Side-chain replacements in a nanobody against bacterial ribonuclease H

The target is a bacterial ribonuclease H, an enzyme that cleaves the RNA strand of RNA-DNA hybrids.

Target sequence: MGTVIIHTDGGCRGNPGKGAWAAIIHDTTGGMKLEIGGSAPHTTNNKMELLAAIEALARLTEPCAVTLISDSTYLVKGMTEWITGWVRRGWKKSDKKPVENRDLWERLIELSKPHRMSWQWVRGHASNPGNERCDVIVNELMDRAHGSSIVRHERQVQ

Starting nanobody (VHH): QVQLQESGGGLVQAGGSLRLSCAASGTLSSIPAIGWYRQAPGKQREWVAGILNSGLALYADFVKGRFTISRDNAKNTVFLQMNSLKPEDTAVYYCNRWSFPLNSGRGPWGKGTQVTVSS

Here is the predicted structure of the unmutated complex.
Amino acid sequence: MGTVIIHTDGGCRGNPGKGAWAAIIHDTTGGMKLEIGGSAPHTTNNKMELLAAIEALARLTEPCAVTLISDSTYLVKGMTEWITGWVRRGWKKSDKKPVENRDLWERLIELSKPHRMSWQWVRGHASNPGNERCDVIVNELMDRAHGSSIVRHERQVQ
Amino acid sequence: QVQLQESGGGLVQAGGSLRLSCAASGTLSSIPAIGWYRQAPGKQREWVAGILNSGLALYADFVKGRFTISRDNAKNTVFLQMNSLKPEDTAVYYCNRWSFPLNSGRGPWGKGTQVTVSS
Repeated sequence: MGTVIIHTDGGCRGNPGKGAWAAIIHDTTGGMKLEIGGSAPHTTNNKMELLAAIEALARLTEPCAVTLISDSTYLVKGMTEWITGWVRRGWKKSDKKPVENRDLWERLIELSKPHRMSWQWVRGHASNPGNERCDVIVNELMDRAHGSSIVRHERQVQ
Repeated sequence: QVQLQESGGGLVQAGGSLRLSCAASGTLSSIPAIGWYRQAPGKQREWVAGILNSGLALYADFVKGRFTISRDNAKNTVFLQMNSLKPEDTAVYYCNRWSFPLNSGRGPWGKGTQVTVSS
């Protein structure tokens, strides 16, 4: 089983507002790195954090040992702490209201199933180069996107 | 189960060009990723280039912009356009399922197609 490190980040300007997501996929055995990202014209920070993880996992073509590193408490606690209870209770919160972003959570669960997942939280804006690079990509995407346009980032790192 | 078959190799002088074809026996879009690999005599098989079903193309560093991988869904074929060929590009070239991001081939290997670059 191959070993992959994924750094993800999502961001948004406004509440809700223009946002973007980014991920870096790194094969630790072969040294290949791929940067991906995309903008969204009207979204939330939490949706962008989920989408970054979804898009990165969707690129994997076989089961891997995956370490996914994020500064999103929402994403990491969701996948490590909350998901079991949400599924058991039919996607209802303790107040019986629907869990937000159920569709994104369900997609993320499905994409995670083939892999040996390790979800790791890091403090944002600390000296983690992968998360710092994702933050740069997110901000560049939001700077470039205007109106309803969608801007994408895809770059093979040499 | 979709089969992949290589063709398009040949003898060419240094600086020349060749286009290799990887023909799928079934629906190409059912394969998430396809890669080209090469093996020179006495060397291990190495990844050259790959293309995801999304159309994203990636290349080994030694390609240095000389090769272009593409897919044509109407022809059910993945192509490798090789330009500015050098004698060190001489090898048997193979296409196979590409295990992104691990850069490995997944599945049976075909006979390949010989590329010979004379100086």

The site on the target comprises strand residues V4, I25, H26, D27, L34, E154 and Q156, helix residue R59, and loop residues including G2, T3, T29 to M32, L60 to E62 and C64. Numbering is sequential along each chain and follows no antibody scheme. All structures and binding outcomes here are predictions, with no measurements behind them. Each variant is made from the best design so far, called the template.

1. L52->V shortens a CDR2 leucine that only grazes target T61. The predicted binding call is a large loss, and the starting design remains the template. The variant has no reliable placement on the target, which so marginal a contact does not explain.

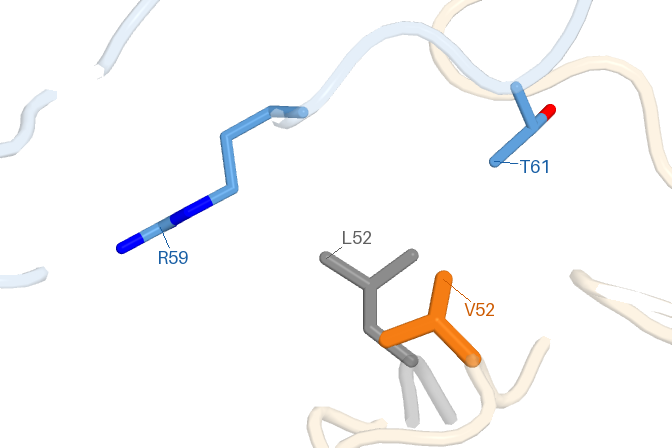
L52->V near target R59 and T61, with the old side chain gray, the new one orange and target residues blue. Dashes in these pictures mark polar contacts in a single prediction; some don't hold up in repeat predictions, and the text doesn't count them.

2. P101->L replaces a CDR3 proline resting against target V4, I25 and L60. With it installed, the nanobody is expected to be a far inferior binder. No dependable complex emerges, suggesting that this hydrophobic patch needs the compact ring or the backbone shape it imposes.

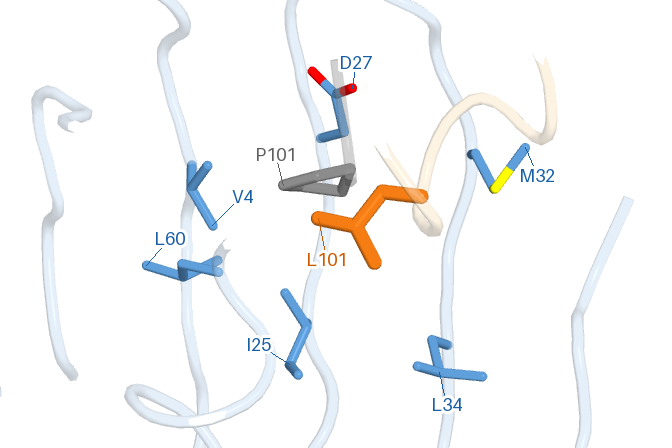
P101->L among target V4, I25, D27, M32, L34 and L60.

3. L102->H changes a CDR3 leucine that touches target G2 and D27. In modelled binding, the advantage goes to the variant, which becomes the template. H102 keeps both contacts, adds target T3 and C64 and hydrogen-bonds to D27, while binder R106 gains packing against target E62. A polar side chain probably suits the acidic D27 better than leucine does.

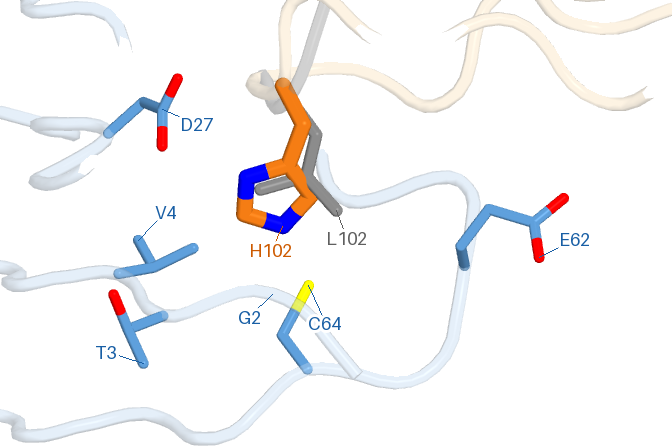
L102->H with target G2, T3, V4, D27, E62 and C64.

4. A57->S adds a hydroxyl to a CDR2 alanine that brushes target Q156. The sequence containing it is predicted to bind about as tightly, and the template keeps alanine. S57 makes no lasting target contact, so the hydroxyl appears to have little to offer.

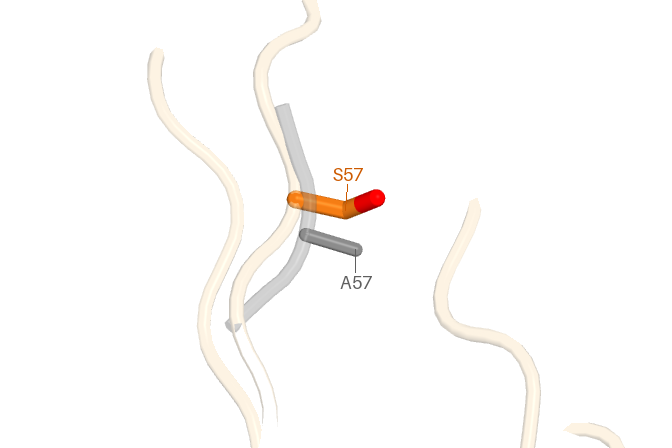
A57->S, with no target residue near enough to draw.

5. L58->I moves the branch point of a CDR2 side chain lying against target M32 and Q156. The computed binding call is a loss. I58 touches the same residues, so the contacts leave this unexplained; branching next to the backbone may fit less comfortably.

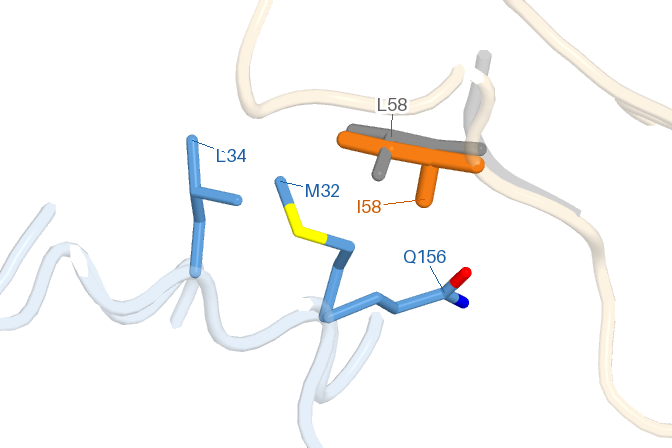
L58->I beside target M32, L34 and Q156.

6. F100->Y adds a hydroxyl to a CDR3 residue whose ring meets target I25, L34 and R59 and whose backbone hydrogen-bonds to T61. With it installed, the design is predicted to be a much poorer binder. It finds no convincing pose, possibly because the largely nonpolar pocket offers the hydroxyl neither room nor a partner.

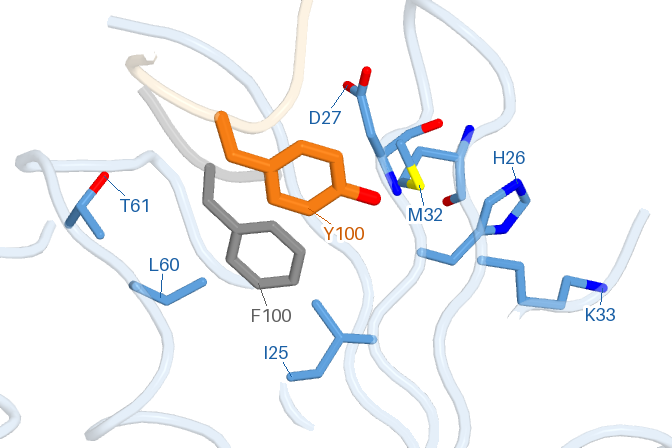
F100->Y laid onto the template's pose, with target residues including I25, M32, L60 and T61.

7. H102->Q replaces the histidine that contacts target G2, T3, D27 and C64 and hydrogen-bonds to D27. Against the template, predicted binding is roughly a tie, and histidine stays. Q102 retains only the packing against G2 and D27. This suggests that polarity matters more to histidine's edge over leucine than its particular hydrogen bond does.

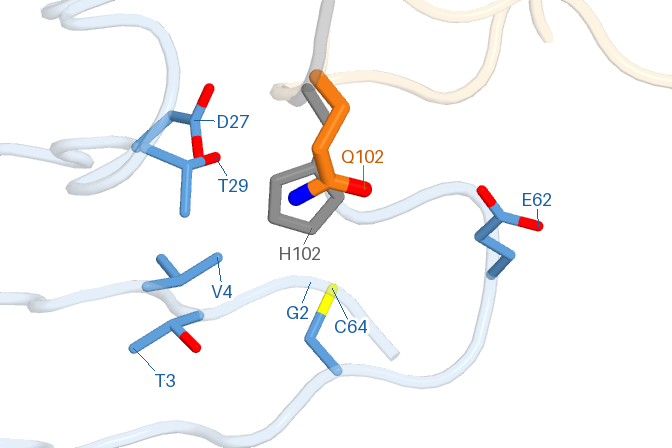
H102->Q with target residues including G2, T3, D27 and C64.

8. F100->I removes the aromatic ring that sits against target I25, L34 and R59. This sequence is expected to bind far more loosely. Its placement is uncertain, and hydrophobicity alone seems insufficient here: a shorter, branched side chain probably cannot fill the space of a flat ring.

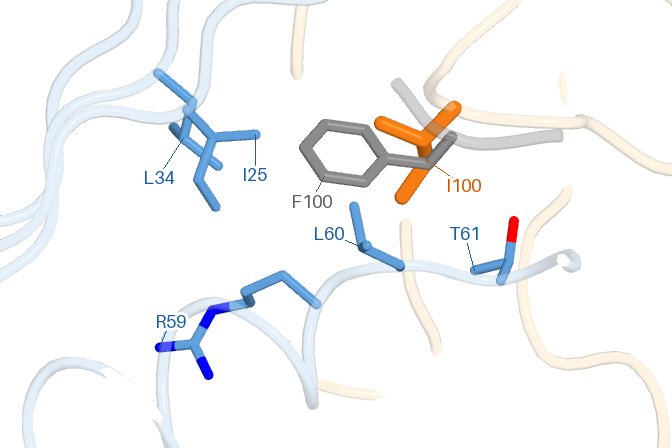
F100->I among target I25, L34, R59, L60 and T61.

9. N103->P alters a CDR3 asparagine in faint contact with target D27, G30 and M32. The modelled binding call is a gain, and P103 joins H102 in the template. Proline only skims D27, so new contacts do not account for the result. By restricting the backbone, it may hold CDR3 in a shape that suits the site.

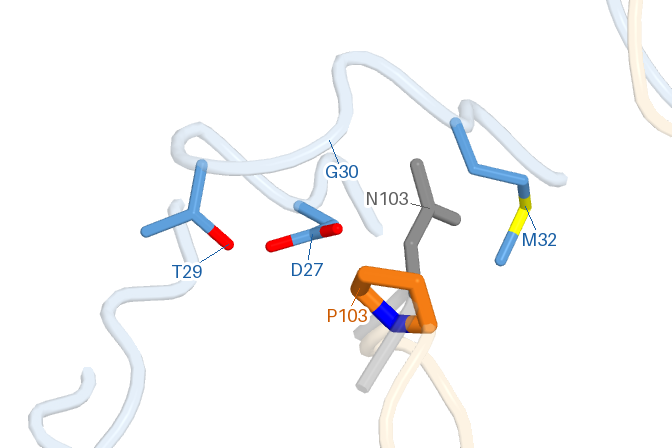
N103->P near target D27, T29, G30 and M32.

10. L56->K puts a positive charge where a CDR2 leucine lies against target L34 and E154. With it installed, the nanobody is predicted to be an inferior binder. K56 still touches E154 but forms no salt bridge and loses L34. It apparently gives up hydrophobic packing for nothing in return.

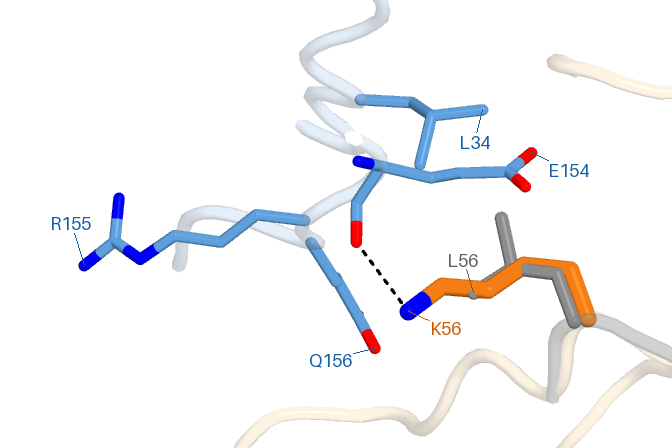
L56->K beside target L34, E154, R155 and Q156.

11. L52->V, L58->G and H102->K come together. In the template, L52 has no stable target contact, L58 meets target M32 and Q156, and H102 sits among target G2, T3, D27 and C64. In computed binding, the variant has a large advantage, and all three replacements are carried forward. K102 forms a salt bridge with D27, hydrogen-bonds to the G2 backbone and lies against target V4, D27 and C64. V52 has no steady contact, and G58 only brushes its former partners.

Elsewhere, binder W47 gains target G31, binder L56 gains M32, and binder P101 gains H26 while losing D27 and L60. Binder F100 loses its backbone-to-backbone hydrogen bond with target T61. The charge pair is a plausible contributor, and glycine may let the interface resettle, but no replacement can be credited alone. L52->V, so costly in variant 1, evidently depends on its context.

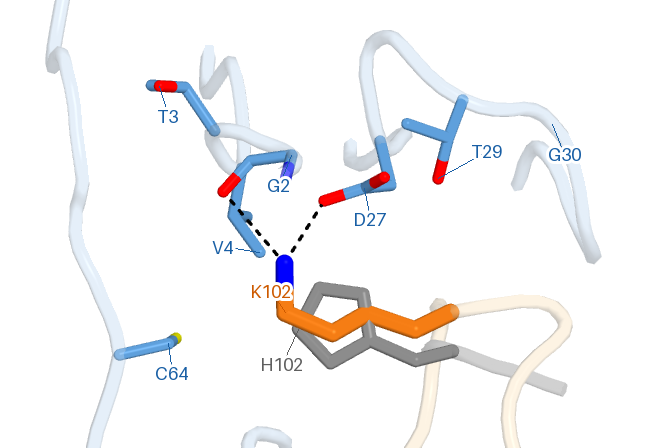
H102->K with target residues including G2, V4, D27 and C64.

12. P103->Y replaces the proline, which now rests on the target's T29, G30 and G31 loop. The resulting sequence is predicted to bind much more weakly. No reliable pose remains; tyrosine may be too bulky for this close approach, and it also releases the backbone restraint.

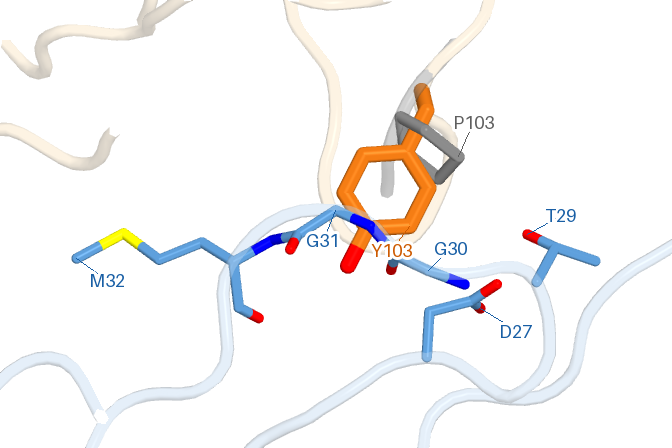
P103->Y laid onto the template's pose, with target D27, T29, G30, G31 and M32.

13. P101->A trims the proline that contacts target V4, I25 and H26 and shares a backbone hydrogen bond with M32. The predicted binding call is a large loss. The nanobody cannot be placed with confidence. Since both a larger and a smaller residue fare badly, proline's particular geometry is likely what matters.

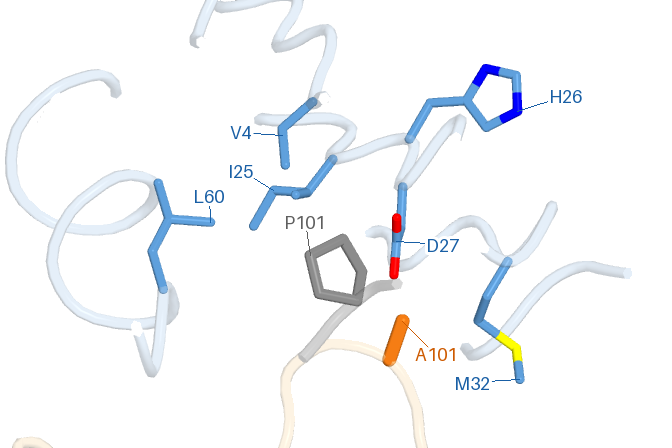
P101->A among target V4, I25, H26, D27, M32 and L60.

14. L56->I, F100->V and P103->L are combined. On the target, the leucine touches M32, L34 and E154, the phenylalanine I25, M32, L34, R59 and L60, and the proline T29 to G31. With these installed, the design is expected to be a far inferior binder. No trustworthy complex results. Losing the aromatic ring could suffice, as variant 8 suggests, but the effects cannot be separated.

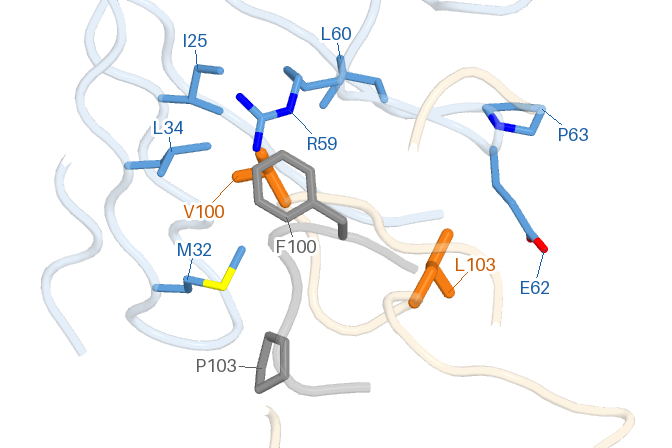
F100->V and P103->L, with target residues including I25, M32, L34, R59 and L60.

15. Y59->R changes a CDR2 residue whose backbone hydrogen-bonds to target Q156. Against the template, modelled binding is about even, and tyrosine stays. The arginine keeps the same bond, as is reasonable for an interaction made by the main chain.

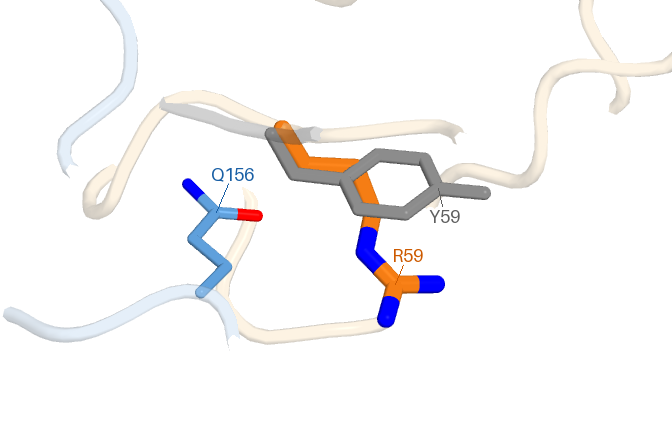
Y59->R beside target Q156.

16. L56->W, K102->Y and P103->L are combined. The old residues respectively contact target M32, L34 and E154, pair with target D27, and lie along target T29 to G31. This sequence is computed to bind far more loosely. It has no well-defined pose. Added bulk, the lost charge and a freer loop could each contribute.

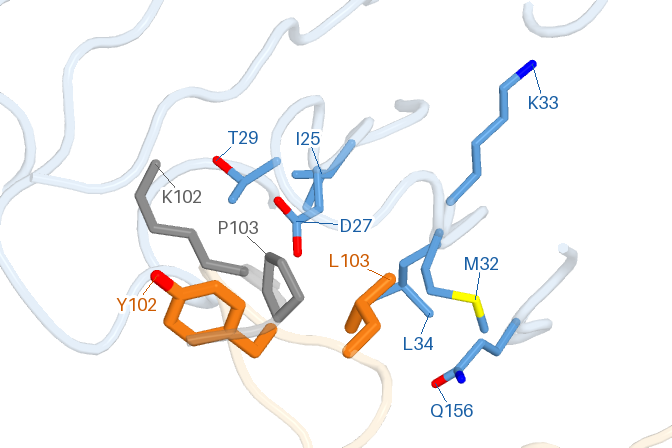
K102->Y and P103->L, with target residues including I25, D27, T29, M32 and L34.

17. K102->Q neutralizes the lysine that salt-bridges to target D27, hydrogen-bonds to G2 and touches V4 and C64. The predicted binding call is a large loss, and lysine stays. The variant cannot be positioned reliably. Glutamine matches histidine in variant 7 but cannot stand in for lysine in this template, which points to the positive charge as important.

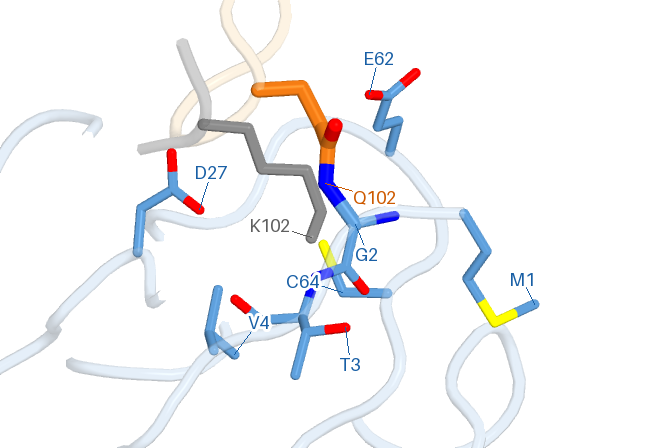
K102->Q with target residues including G2, V4, D27 and C64.

The best design overall is variant 11, which differs from the start by L52->V, L58->G, L102->K and N103->P. It is predicted to bind far better than the starting nanobody, and its interface is modelled with confidence.

Final sequence: QVQLQESGGGLVQAGGSLRLSCAASGTLSSIPAIGWYRQAPGKQREWVAGIVNSGLAGYADFVKGRFTISRDNAKNTVFLQMNSLKPEDTAVYYCNRWSFPKPSGRGPWGKGTQVTVSS

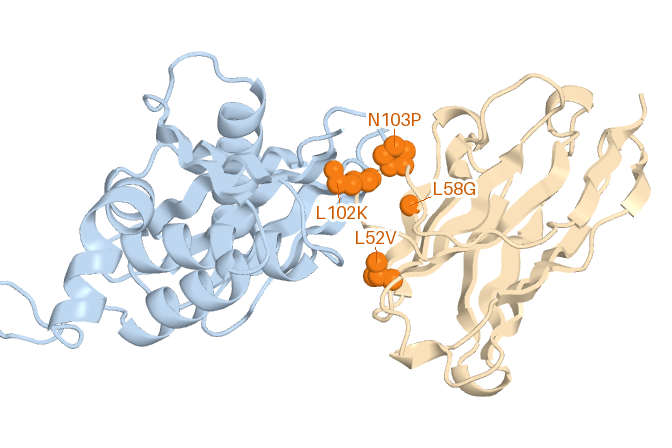
The whole final complex, with the target pale blue, the binder pale orange and side chains that differ from the start as orange spheres.

Against this target, the predictions favor an interface carried by CDR3 positions 100 to 103. They call for phenylalanine at 100 against target I25, M32, L34, R59 and L60, and proline at 101 against target V4, I25 and H26. Position 102 does best as a lysine paired with target D27, and 103 as a proline along the target's T29 to G31 loop.

Around this core, binder W47 and W98 cover target M32, binder P32, A33 and W98 meet T61, and binder S99 and R106 engage E62, the arginine through a salt bridge. In CDR2, the predictions favor hydrophobic leucine at 56 and accept tyrosine or arginine at 59, where the backbone makes the contact. V52 and G58 are supported only together and alongside K102. The changes to avoid are a hydroxyl or a smaller aliphatic residue at 100, loss of either proline, a neutral residue in place of K102, lysine at 56, isoleucine at 58 and L52->V on its own.